The target is the MPN domain of Noc_0236, a UPF0758 protein from Nitrosococcus oceani. The site is mostly helical, with hydrophobic side chains lying among charged ones.

Target sequence: VLTDPQTTQRYLVARLRAYPFEVFSCLFLDNRHRVLAFEELFRGTIDGASVHPREVLKRALAHNAAAVILAHNHPSGVAEPSRADECITQRLKEALALVDIRVLDHIIVGDGETLSFAERGLL

The binder is a nanobody, starting from this sequence: QLQLVESGGGLVQAGGSLRLSCTASGSAKAMGWFRQGPGKEREFVAVILVRYGDTYYVDSVKGRFTISRDNAKNTLYLQMNSLKSEDTAVYYCAAVVDAAYPRHYWGKGTRVTVSS

All structures here are computed rather than measured, so read every effect on binding as a prediction. Numbering runs sequentially along each chain, not by an antibody scheme, and residues belong to the binder unless marked as the target's. Each mutant is built on and compared with the working design, the best so far.

## Mutant 1

Does Y56E affect how the nanobody binds?

Result: It seems to: predicted binding weakens. Y56 rests against target R54 and L57, while the glutamate mutant cannot be placed reliably. A charge that might pair with arginine apparently cannot replace the ring's broad surface.

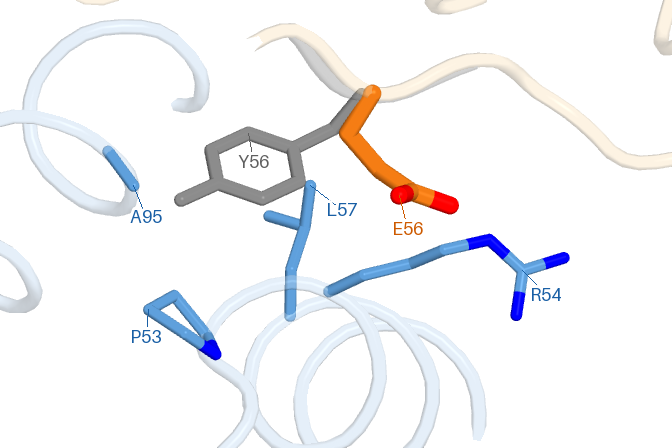
Y56E laid onto the earlier design's pose, with the old side chain gray, the new one orange, and target P53, R54, L57 and A95 blue. Only one of the repeated predictions is pictured each time, with dashes for its possible hydrogen bonds; the text follows the consensus of the predictions, so the two can differ.

## Mutant 2

Is H104W a stronger or weaker binder than the working design?

Result: Weaker, by prediction. H104 hydrogen-bonds to the backbone of target A97 and L98 and touches target D100. Tryptophan yields no dependable binding geometry, perhaps because its larger ring cannot fit while keeping those bonds.

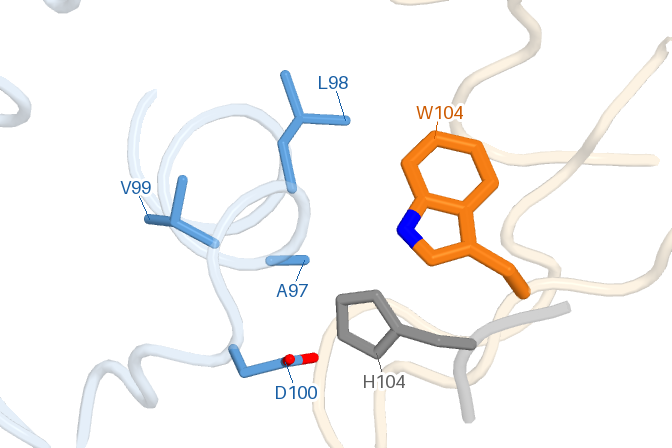
H104W beside target A97, L98, V99 and D100.

## Mutant 3

Is binding gained or reduced with V96I?

Result: Neither; it is predicted to stay about the same. Isoleucine meets target A97 and L98 as valine does, so its extra carbon finds no new partner. H104 loses its hydrogen bond to target A97 at little apparent cost. The mutation is not kept.

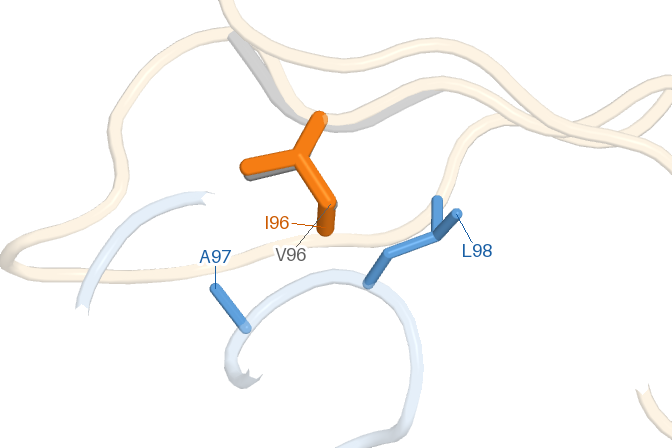
V96I beside target A97 and L98.

## Mutant 4

Does Y52D/H104Y make a difference to binding?

Result: It seems to: modelled binding weakens. Y52 lies against target R91 and H104 bonds to the target backbone, but the mutant's placement is uncertain. Either mutation could be responsible.

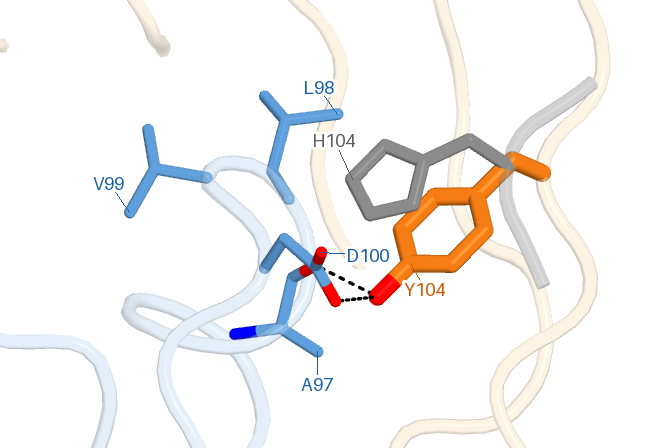
H104Y near target A97, L98, V99 and D100.

## Mutant 5

Does V47M/Y52N make a stronger or weaker binder?

Result: Neither; the prediction puts it about on par. M47 keeps valine's contact with target L98 and also reaches target L57 and A95, while N52 only grazes target R91, where tyrosine sits snugly. A gain may be offsetting a loss. The starting sequence remains the working design.

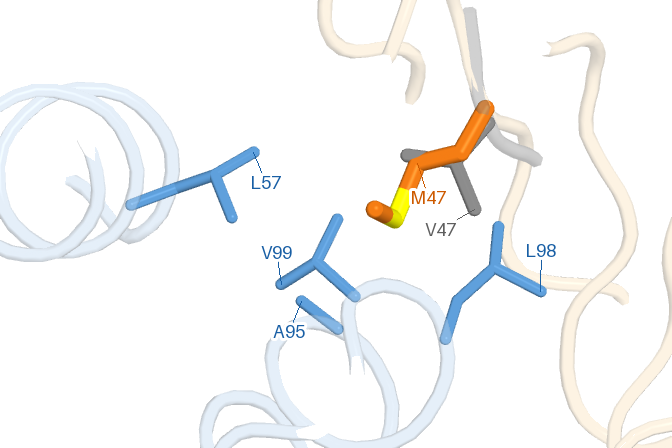
V47M among target L57, A95, L98 and V99.

## Mutant 6

Is binding gained or reduced with H104F?

Result: Reduced, in the prediction, and no trustworthy pose emerges. Phenylalanine's side chain cannot form histidine's hydrogen bonds to the target backbone, which may explain the loss.

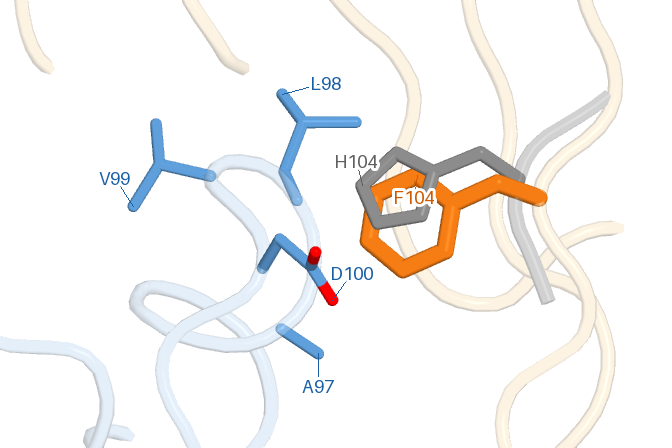
H104F laid onto the earlier design's pose, near target A97, L98, V99 and D100.

## Mutant 7

Does Y52F/Y56F affect binding?

Result: It seems to: predicted binding improves. Each ring loses a hydroxyl and touches more of the target. F52 adds target Q90 and E94 to R91, and F56 adds target P53 and A95 to R54 and L57.

Less polar rings may settle better against these side chains, since even the charged ones have hydrocarbon stems. Neither mutation can be credited alone, and both enter the working design.

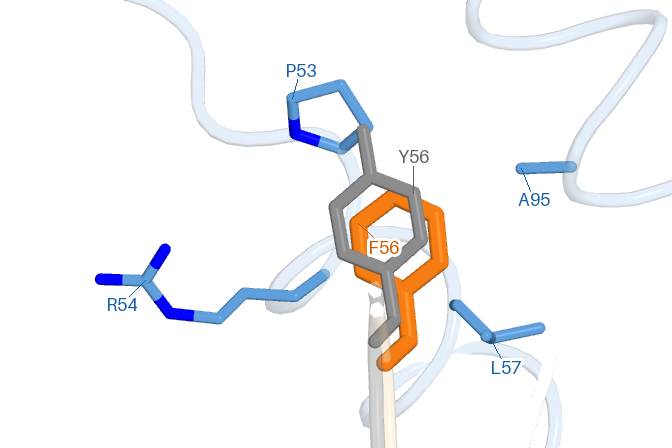
Y56F beside target P53, R54, L57 and A95.

## Mutant 8

Is F52Q a stronger or weaker binder than the working design?

Result: Much weaker, as computed. F52 spans target Q90, R91 and E94, whereas the mutant has no reliable placement. A flexible, polar amide is probably a poor substitute for a flat ring on this helix.

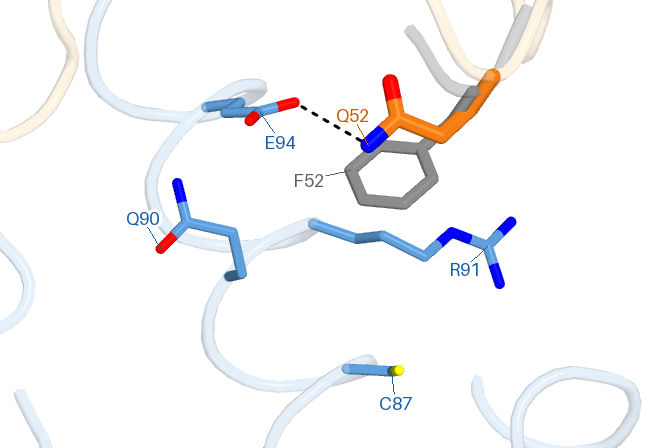
F52Q beside target C87, Q90, R91 and E94.

## Mutant 9

Is binding gained or reduced with F52A?

Result: Sharply reduced, by prediction. The pose is again uncertain, and a lone methyl group presumably cannot cover the ring's footprint on target Q90, R91 and E94.

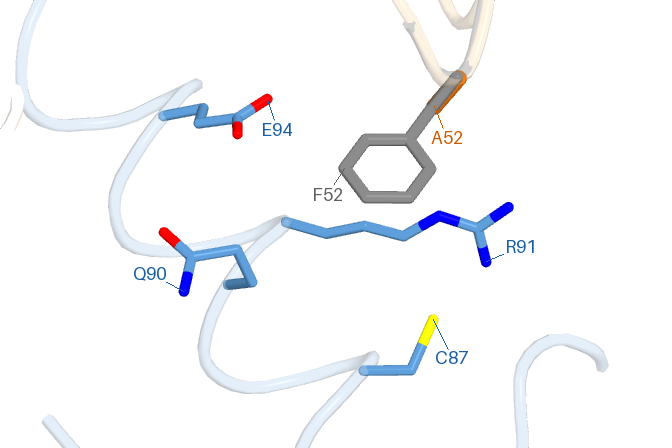
F52A laid onto the earlier design's pose, near target C87, Q90, R91 and E94.

## Mutant 10

Does K29V change how the nanobody binds?

Result: It seems to: modelled binding improves, and V29 is carried forward. Lysine and valine both lean on target E94, so this contact does not explain the gain. One possibility is that the shorter side chain gives up less freedom of motion on binding.

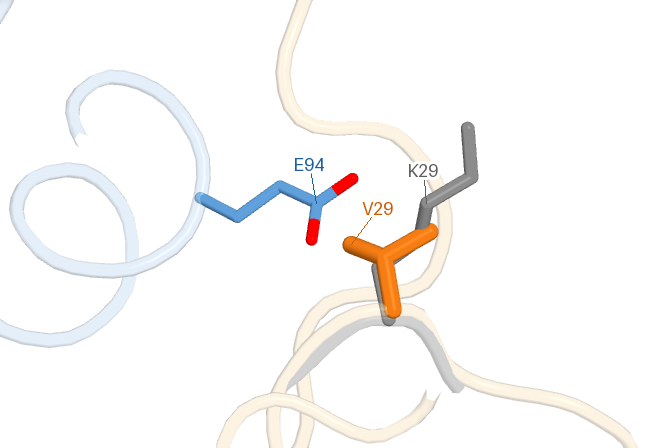
K29V beside target E94.

## Mutant 11

Does L49I/P102L make a stronger or weaker binder?

Result: Weaker, in the prediction. L49 touches target R91, E94 and A95, but I49 lets go of the arginine, and F52 loses target E94. L102 reaches target A97, D100 and R102, where proline only brushes the alanine. The added contacts seem not to repay those lost, though the two mutations' effects cannot be separated.

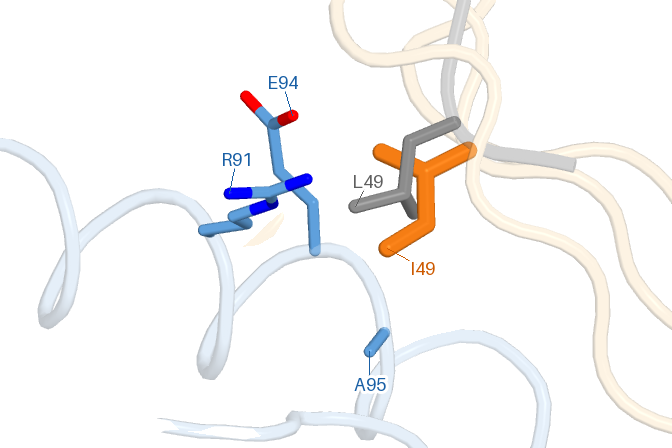
L49I beside target R91, E94 and A95.

## Mutant 12

Is binding gained or reduced with F52D/D54I?

Result: Greatly reduced, as modelled, with no dependable pose. The pair removes both the ring that now covers target C87, Q90, R91 and E94 and the salt bridge from D54 to target R91. An acid at 52 apparently cannot make up for them.

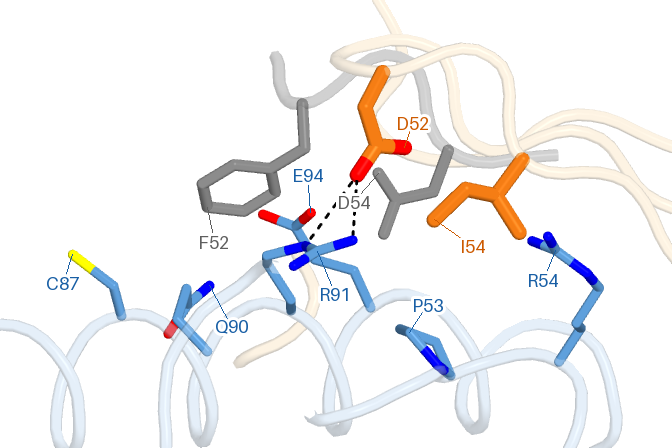
F52D/D54I with target P53, R54, C87, Q90, R91 and E94.

## Mutant 13

Does F56L affect binding?

Result: It seems to: predicted binding weakens. Leucine keeps target P53, R54 and L57 but misses target A95. Being hydrophobic appears insufficient here without the ring's reach and shape.

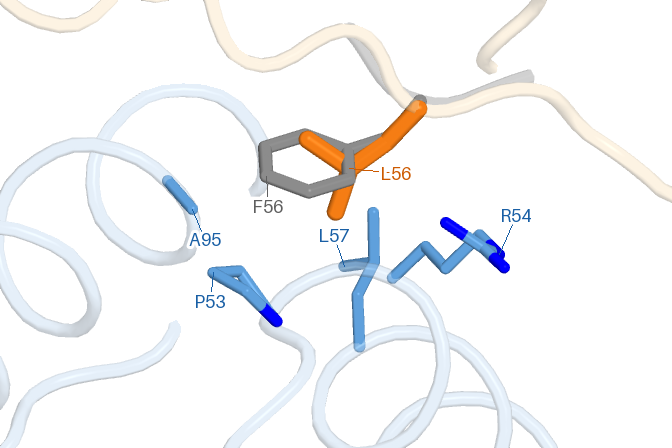
F56L beside target P53, R54, L57 and A95.

## Mutant 14

Is H104R a stronger or weaker binder than the working design?

Result: Stronger, by prediction, so R104 is kept. Arginine gives up histidine's hydrogen bond to target A97, retains the one to the backbone of target L98, and touches target D100, which H104 by now does not.

A long, positive hydrogen-bond donor plausibly suits the end of a helix next to an aspartate, although no salt bridge is seen. Its flexibility may also let it fit where bulky rings do not.

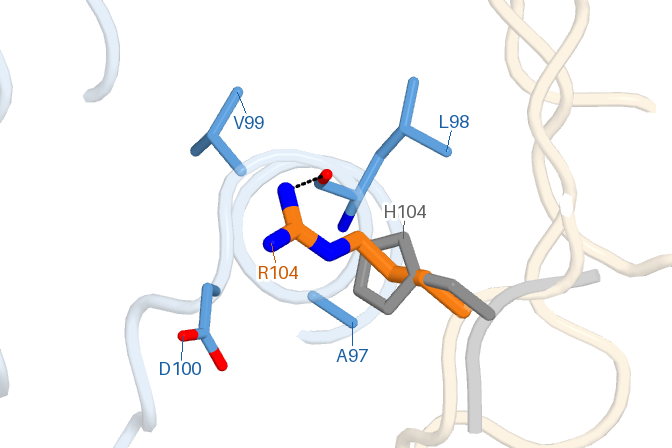
H104R beside target A97, L98, V99 and D100.

## Mutant 15

Is binding gained or reduced with F56Y/A99I?

Result: Neither; computed binding is about unchanged, and the pair is not kept. Y56 meets the same target residues as F56, and I99, like alanine, meets target K93 and E94. Elsewhere, F52 loses target C87 and P102 loses target A97. The hydroxyl at 56 thus seems tolerable, at least alongside I99.

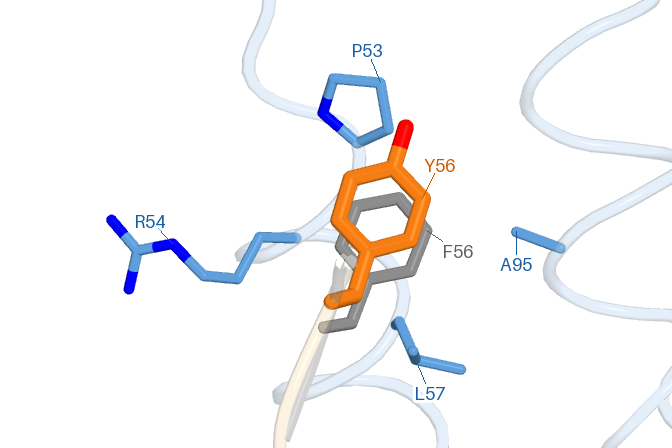
F56Y beside target P53, R54, L57 and A95.

## Mutant 16

Does V96I/P102W alter binding?

Result: It seems to: modelled binding weakens. Position 96 still meets target A97 and L98, while W102 adds target D100 to proline's contact with target A97. V96I alone is neutral in an earlier background, so suspicion falls on P102W. The contacts do not explain the loss, but proline's rigidity may help shape its loop.

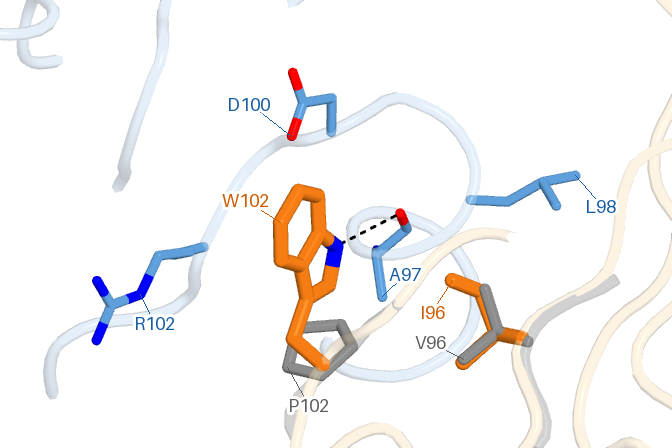
V96I/P102W with target A97, L98, D100 and R102.

## Mutant 17

Does F56W make a stronger or weaker binder?

Result: Far weaker, in the prediction. Tryptophan holds target R54 and L57 but loses target P53 and A95, and P102 parts from target A97. The double ring may be too large to sit as phenylalanine does.

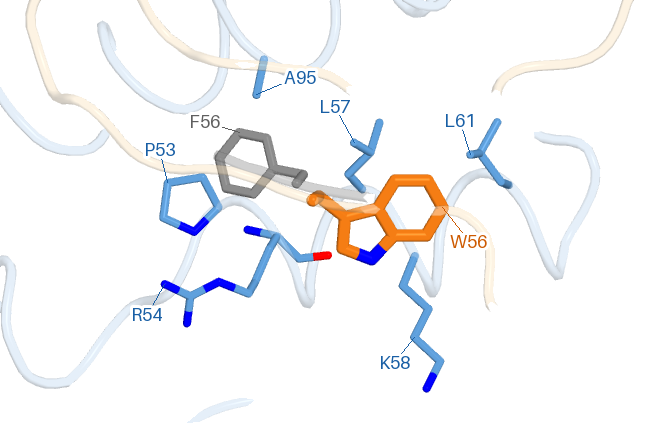
F56W among target P53, R54, L57, K58, L61 and A95.

## Mutant 18

Is binding gained or reduced with D54S?

Result: Greatly reduced, as computed. Aspartate forms a salt bridge with target R91, which the short, neutral serine scarcely reaches. As the only mutation here, it suggests that this charge pair matters a great deal.

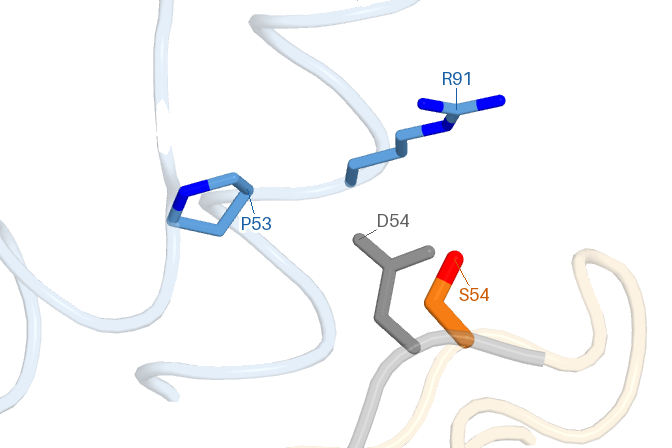
D54S beside target P53 and R91.

## What the target wants

The best design overall is K29V/Y52F/Y56F/H104R, predicted to bind far better than the start.

Final sequence: QLQLVESGGGLVQAGGSLRLSCTASGSAVAMGWFRQGPGKEREFVAVILVRFGDTFYVDSVKGRFTISRDNAKNTLYLQMNSLKSEDTAVYYCAAVVDAAYPRRYWGKGTRVTVSS

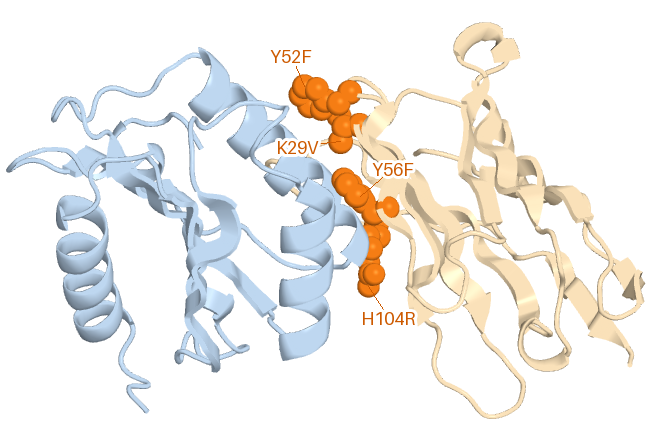
The final complex, with the target pale blue, the binder pale orange, and side chains that differ from the start as orange spheres.

The predictions favor a hydrophobic centre with polar anchors around it. F34, F44, V47, L49 and V96 together cover target L57, A95, A97, L98 and V99. Phenylalanine is favored at 52, along the target helix from C87 to E94, as is a single aromatic ring at 56. Valine fares better than lysine at 29.

Among the anchors, the predictions favor aspartate at 54, facing target R91, and arginine at 104, bonded to the backbone of target L98. R51 and D59 also form salt bridges with target E94 and K58 respectively, though no mutant tests them.

The changes to avoid, on these predictions, are a small or polar residue on its own at 52, loss of the acid at 54, glutamate, leucine or tryptophan at 56, and large aromatics at 104. Bulky replacements for P102 also look unfavorable despite touching more of the target, but that evidence comes only from paired mutations.